Engineer: The target is an aspartyl protease family protein from Marichromatium, possibly a single domain of it.

Its sequence is: MALALLCTVTTGPVMALDPCPGGQAQAAGPEARFYRDSRGDYRLRGRIGRSAVTFRLAPEADTVVLGEREAARLGLRYSRGRIVRHQGAAGVGLGHAVVLDSVQVGGLVRERVAAVVVTGDGSGEVLLGQSFLRGLRRCRDAGAIVLRALYHR

The starting minibinder is: GRETYLEVSDASLARARRLLEEVKKRRDASRAGYYLQLLILIVAGFPGATDAEILALFDKFVDDPEGLRRYAAQ

Predicted structure:
């Protein structure tokens, strides 16, 4: 390994989020709370349509992401979607773009959520990326990451 | 890391399908689906490469898809 070439990338702390505001207005709205597991990931059970899924919080992902096995279990018709090239820590691969009718995470529900079904083996969990997270406030509350709408009724 | 998801252009898909026909002349046509996936990855990842360069990369990695995934990610 050449001294001038650093092959390792130190991942920044996920805990760069601001603490959650203590105001009652913030506590009154719909929210989703993700607690950190022993591996440092944040997971929560939720739904795509009527089907229960396990979500992993993935702000680094541009969209909601799932494998072909999970897509088949959910009855998704992804093969008609446009082919996408994805790039990430595991390398590059192909997938199909789809739109999910509804995604529910905690008290939050979003409709018509962009997603990608990646080719190959899946882990059985669904990545909760920016297509869901965009427009939500994210903050830290002790050992949890909390998602909230920017304002609510 | 970023996890990005970009649509493959119709031009890249068409190019990959044309190159598949060249590959099928020299290789086991029953594996065409696998060959097409590799060609799409290479064409979309190296849009400035010539057809000869694309086919050379294909030949280099056709039996090493994991190596291709890492090479194309650079």
């Amino acid at each position: 390994m050449a001294l001038a070439l650093l092959c390792t990338v130190t991942t920044g702390p996920v805990m760069a989020l601001d603490p959650c505001p203590g105001g009652q207005a913030q506590a009154a709205g719909p929210e989703a709370r993700f607690y950190r597991d022993s591996r440092g990931d944040y997971r929560l059970r939720g739904r795509i349509g009527r089907s229960a899924v396990t979500f992993r919080l993935a702000p680094e992902a541009d969209t909601v992401v799932l494998g072909e096995r999970e897509a088949a279990r959910l009855g998704l018709r992804y093969s008609r979607g446009r082919i996408v090239r994805h790039q990430g820590a595991a390398g590059v691969g192909l997938g199909h773009a789809v739109v999910l009718d509804s995604v529910q995470v905690g008290g939050l529900v979003r409709e018509r959520v962009a997603a990608v079904v990646v080719t190959g083996d899946g882990s059985g969990e669904v990545l909760l990326g920016q297509s869901f997270l965009r427009g939500l406030r994210r903050c830290r509350d002790a050992g949890a990451i909390v998602l909230r709408a920017l304002y609510h009724r | 890391g970023r996890e990005t998801y970009l649509e493959v252009s119709d031009a890249s898909l068409a190019r990959a399908r044309r190159l598949l026909e060249e590959v099928k002349k020299r290789r086991d046509a029953s594996r065409a689906g696998y060959y097409l996936q590799l060609l799409i990855l290479i064409v979309a990842g190296f849009p400035g490469a010539t057809d000869a360069e694309i086919l050379a990369l294909f030949d280099k990695f056709v039996d090493d898809p994991e190596g291709l995934r890492r090479y194309a990610a650079q």

Where does the binder sit?

Analyst: Its first strand pairs with the target strand running from Arg82 to Gln87 and reaches the loop around target Glu60, while its helices cover target Val92 to Leu94. All structures and effects here come from computation, not from experiment.

Engineer: What does E3D do in the binder's first strand?

Analyst: Glu3 makes backbone hydrogen bonds with target Glu60 and Asp62, rests against Glu60, Ala61 and Gly88, and bonds to the Ala89 backbone. The predicted effect is neutral, so the start remains our reference, the best design so far. Asp3 loses the Ala61, Gly88 and Ala89 contacts and sits near the like-charged Glu60, but keeps the backbone bonds. The glutamate side chain apparently contributes little.

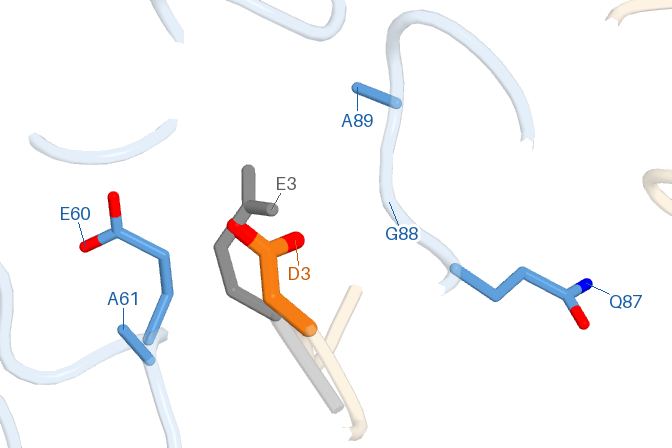
E3D near target Glu60, Ala61 and Ala89, with the old side chain gray, the new one orange and target residues blue. The close-ups each come from a single predicted structure, whose polar contacts are dashed; the discussion ignores those that don't recur across predictions.

Engineer: And I40W, in the second helix?

Analyst: Binder Ile40 lies against target Leu94. Here the predicted effect is strongly negative, and no reliable bound arrangement emerges. The indole ring may be too bulky to fit between helix and target.

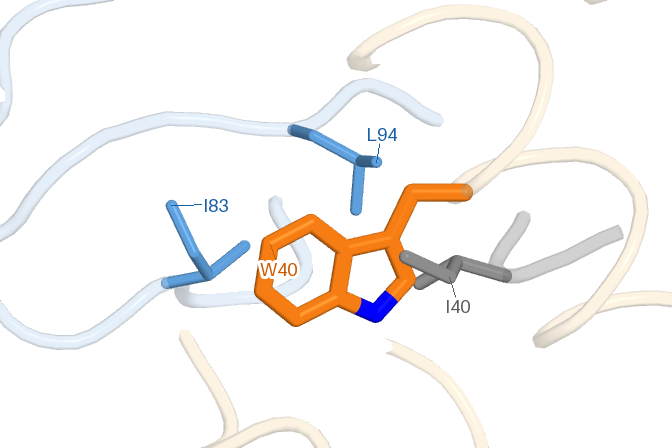
I40W beside target Ile83 and Leu94.

Engineer: What about G45Q, further along that helix?

Analyst: Binder Gly45 only grazes target Arg85. Glutamine has a negative predicted effect. The variant cannot be placed with confidence, so it is only a guess that the long side chain lacks room.

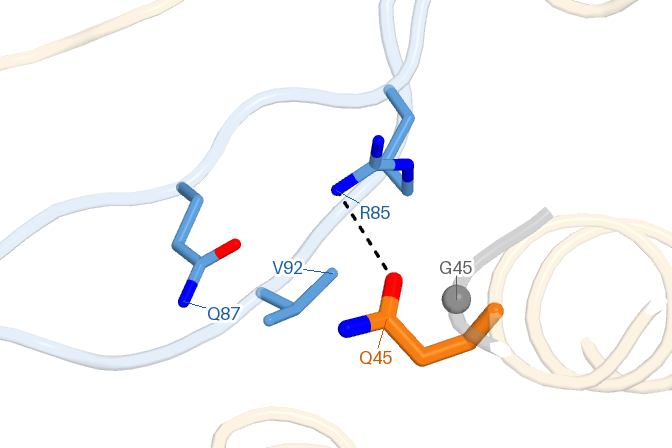
G45Q with target Arg85, Gln87 and Val92.

Engineer: How do E3K and A73L fare together?

Analyst: Binder Glu3 contacts the target loops around Glu60 and Gly88, while binder Ala73 touches target Gly91 and bonds through its backbone to Gln87. The pair's predicted effect is strongly negative. With no dependable model of the complex, I cannot separate the charge reversal from the added bulk.

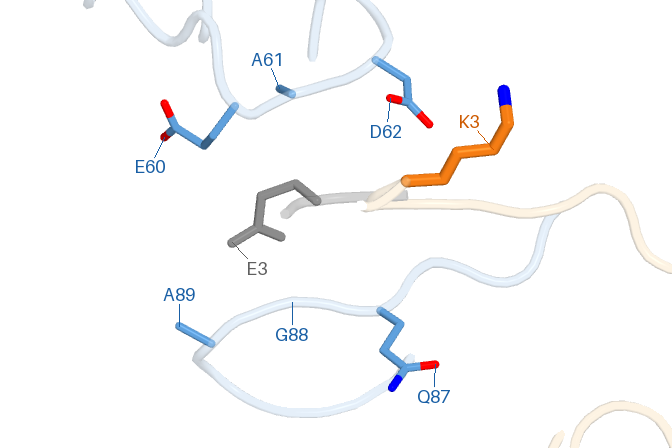
E3K overlaid on the reference pose, near target Glu60, Asp62 and Gly88.

Engineer: Suppose the strand takes L6I and E7W.

Analyst: Binder Leu6 pairs with the backbone of target Arg85, and binder Glu7 forms a salt bridge with target Arg82. The prediction is a strongly negative effect, with the binding geometry uncertain. Losing the salt bridge is a plausible cause, though neither substitution is isolated.

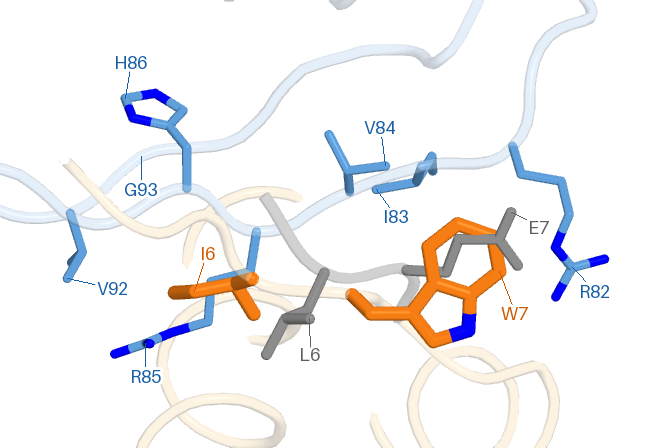
L6I and E7W overlaid on the reference pose, along target Arg82 to His86.

Engineer: What happens with T4Y plus V8W?

Analyst: Binder Thr4 pairs with the backbone of target Gln87. Binder Val8 does likewise with target Ile83 and nestles against Ile83, Val84 and Arg85. Together the substitutions have a strongly negative predicted effect and yield no trustworthy complex. Either large ring might disrupt the strand pairing.

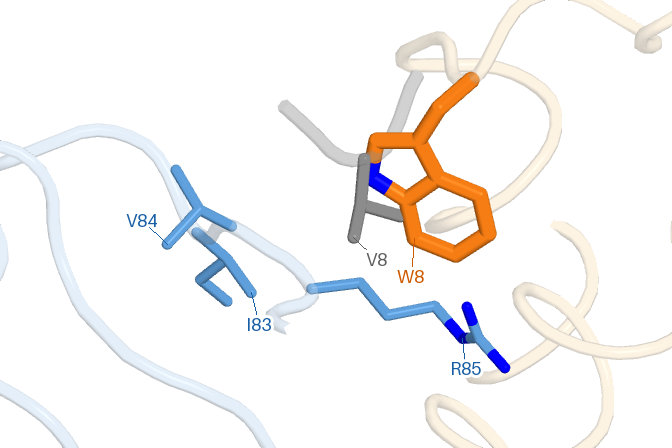
V8W overlaid on the reference pose, with target Ile83, Val84 and Arg85.

Engineer: And A72H, in the fourth helix?

Analyst: The backbone of binder Ala72 hydrogen-bonds to target Arg85. The predicted effect is negligible. His72 leans on target Gln87 and Val92, but binder Arg69 leaves Val92 and binder Ala73 loses its bond to Gln87, so gains and losses may cancel.

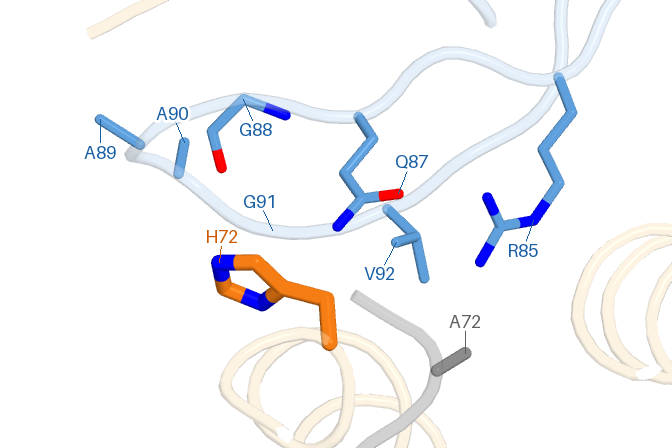
A72H among target Arg85, Gln87 and Val92.

Engineer: What does L6T do alone?

Analyst: Binder Leu6 meets the target through its backbone pairing with Arg85. The predicted effect is positive, and this variant becomes the reference. Thr6 keeps that pairing, and binder Tyr5 gains contact with target Asp62. The contacts explain little, but a small, polar, strand-favoring residue may suit a position where leucine has no evident packing against the target.

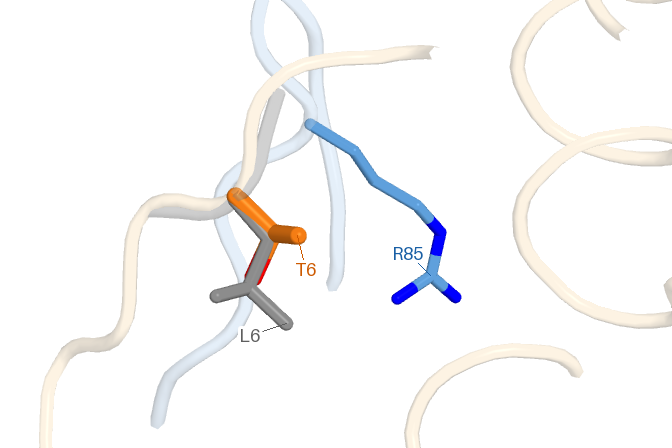
L6T next to target Arg85.

Engineer: On that background, what about G1M with E3F?

Analyst: Binder Gly1 hardly reaches target Glu60, and binder Glu3 lies against Glu60, Ala61 and Gly88. The predicted effect is strongly positive, and both substitutions carry forward. Met1 rests on target Gly88 and Ala89. Phe3 keeps the backbone bonds and fits against target Ala61, Val65, His86, Val116 and Val118, while binder Tyr5 trades target Asp62 and Val65 for Val84. Replacing a charge with a ring that fills this largely hydrophobic pocket probably helps, although this variant cannot apportion the credit.

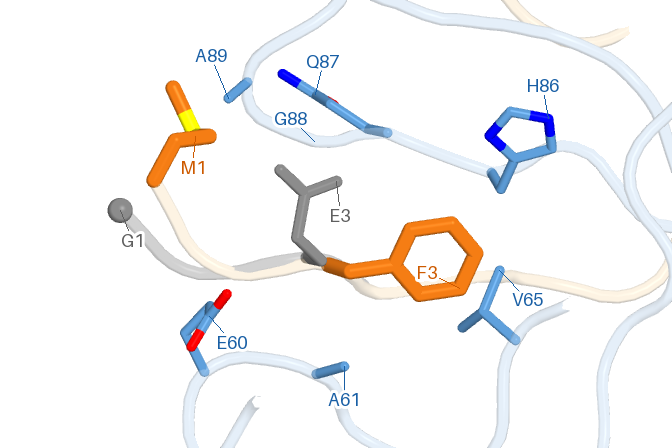
G1M and E3F with target Ala61, Val65, His86, Gly88 and Ala89.

Engineer: How does G45S compare with that reference?

Analyst: Binder Gly45 still makes only glancing contact with target Arg85. Serine brings a positive predicted effect and joins the reference. It hydrogen-bonds to Arg85, although binder Leu41 loses contact with target Val92 and binder Arg69 loses bonds to the target backbone at Ala90 and Val92. A short hydroxyl side chain seems to fit where glutamine does not.

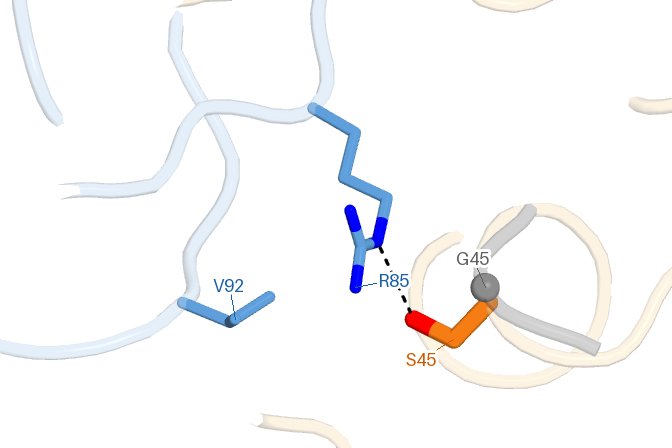
G45S beside target Arg85 and Val92.

Engineer: What about T4Q combined with L13W?

Analyst: Binder Thr4 pairs with target Gln87, and Leu13, in the binder's first helix, touches target Ile83. This combination's predicted effect is strongly negative. Both new residues keep those contacts, and binder Arg69 regains its bond to target Val92, but binder Ile40 loses Ile83. Tryptophan may crowd Ile40 aside, or glutamine may support the strand less well.

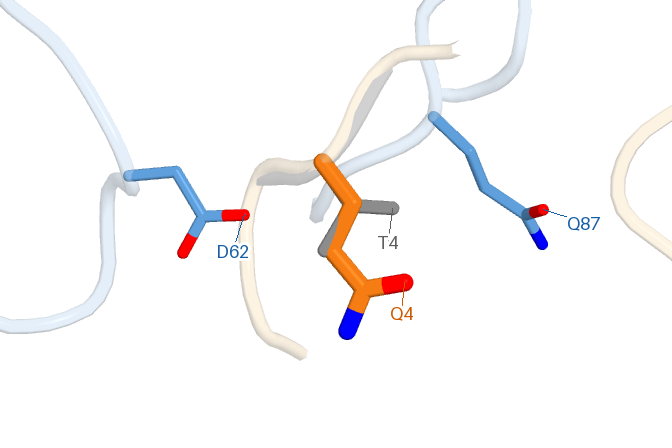
T4Q near target Asp62 and Gln87.

Engineer: Does R69V change anything?

Analyst: Binder Arg69 sits against target Val92. The effect is predicted to be neutral, so arginine stays. Val69 touches target Gly91 and Val92, suggesting that nonpolar contact serves about as well without the charge.

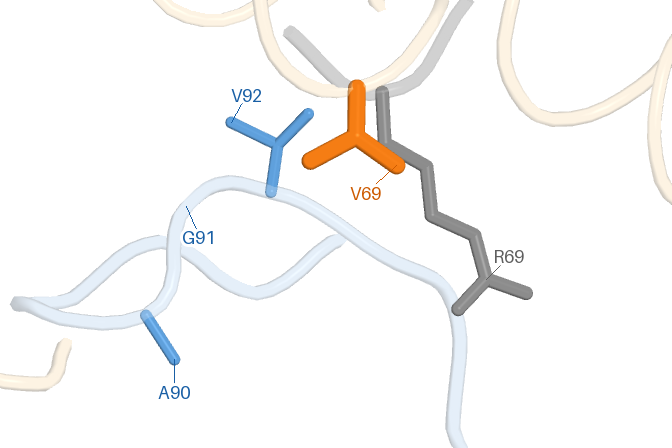
R69V with target Ala90, Gly91 and Val92.

Engineer: And F3W?

Analyst: Binder Phe3 occupies the target pocket lined by Ala61, Val65, His86, Val116 and Val118. Essentially no effect is predicted, and the reference keeps phenylalanine. Trp3 retains most of those contacts, exchanging Val118 for Gly88, while binder Thr4, Leu41 and Arg69 pick up contacts elsewhere. The pocket appears to accept either aromatic side chain.

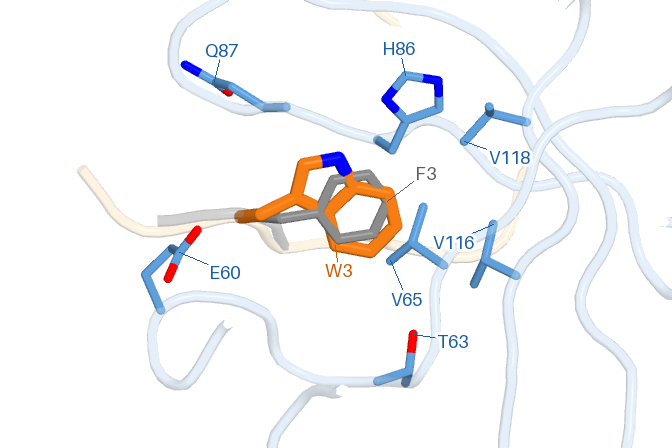
F3W among target Val65, His86, Val116 and Val118.

Engineer: What does V8I do, just past the strand?

Analyst: Binder Val8 pairs with target Ile83 and now contacts Ile83 and Val84. The predicted effect is neutral, leaving the reference unchanged. Ile8 adds contact with target Arg85 and a bond from its backbone to Arg82. An extra methyl group seems tolerated, but the added contacts bring no clear benefit.

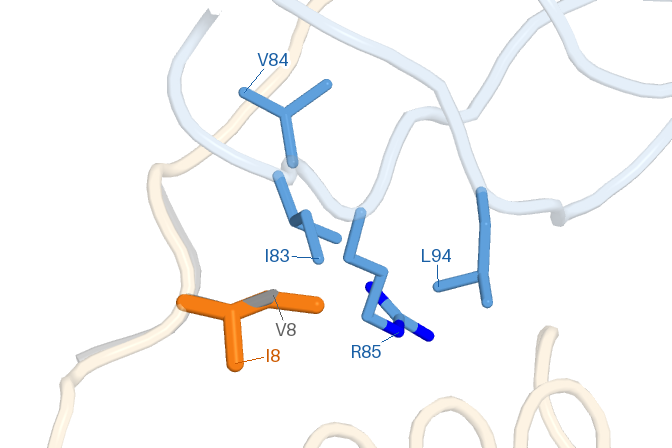
V8I beside target Ile83, Val84 and Arg85.

Engineer: How about I40V together with L41Y?

Analyst: Binder Ile40 presses on target Ile83 and Leu94, and binder Leu41 on Gly93 and Leu94. A strongly negative effect is predicted, and the binder's placement becomes unreliable. Valine could leave a gap, or tyrosine could crowd the target strand, but the two cannot be told apart here.

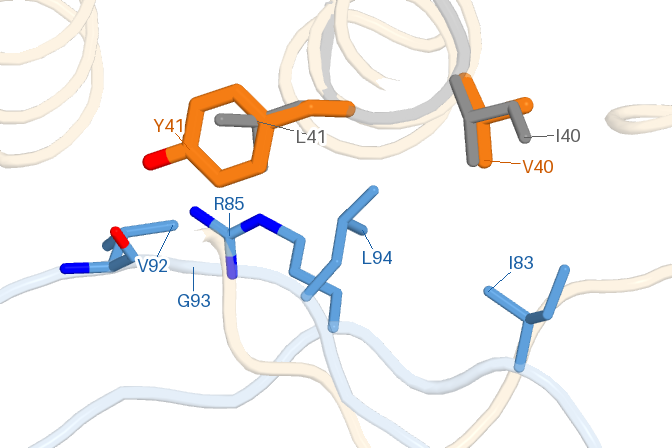
I40V and L41Y overlaid on the reference pose, near target Ile83, Gly93 and Leu94.

Engineer: And F3L?

Analyst: Binder Phe3 reaches past target Ala61 to Val65, His86, Val116 and Val118. With leucine the predicted effect is negative. Leu3 keeps the backbone bonds but touches only Ala61 in the pocket, and new contacts from binder Thr4 and Arg69 do not compensate. Hydrophobicity alone seems insufficient without a ring's reach, which supports a role for Phe3 in the earlier paired gain.

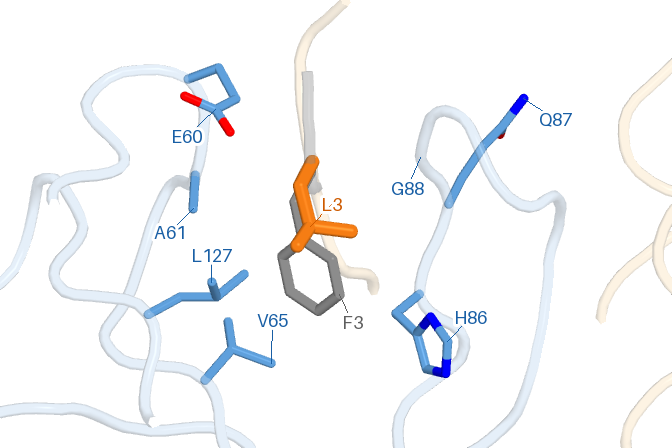
F3L with target Ala61, Val65 and His86.

Engineer: Which design is best overall?

Analyst: The one carrying G1M, E3F, L6T and G45S, whose combined predicted effect relative to the start is strongly positive. Its interface is modelled with confidence.

Its sequence is: MRFTYTEVSDASLARARRLLEEVKKRRDASRAGYYLQLLILIVASFPGATDAEILALFDKFVDDPEGLRRYAAQ

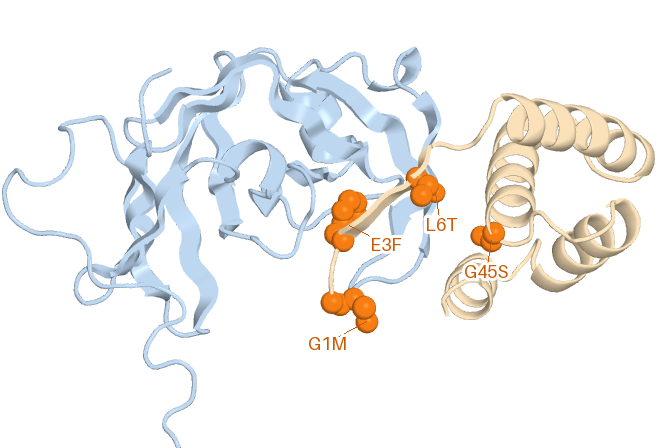
The whole final complex, with the target pale blue, the binder pale orange and the side chains changed from the start as orange spheres.

Engineer: What does this target want from a binder?

Analyst: The predictions favor backbone pairing from binder positions 3, 4, 6 and 8 to the target's Glu60 loop and its strand from Ile83 to Gln87. Position 3 does best with an aromatic ring reaching target Val65, His86 and Val116, position 6 with threonine over leucine, and position 8 with valine or isoleucine. The best design also has acidic residues at 7 and 10 near target Arg82, and Met1 over target Gly88, though their separate contributions are unknown.

On the helices, the predictions favor keeping aliphatic Ile40 and Leu41 against target Leu94, with a small hydrogen-bonding serine at 45 facing target Arg85. Binder positions 69 and 72 look more permissive. The things to avoid are leucine in place of the ring at 3, tryptophan at 40 and glutamine at 45. Large aromatics at 4, 7, 8, 13 and 41 are also suspect, although that evidence comes only from paired substitutions.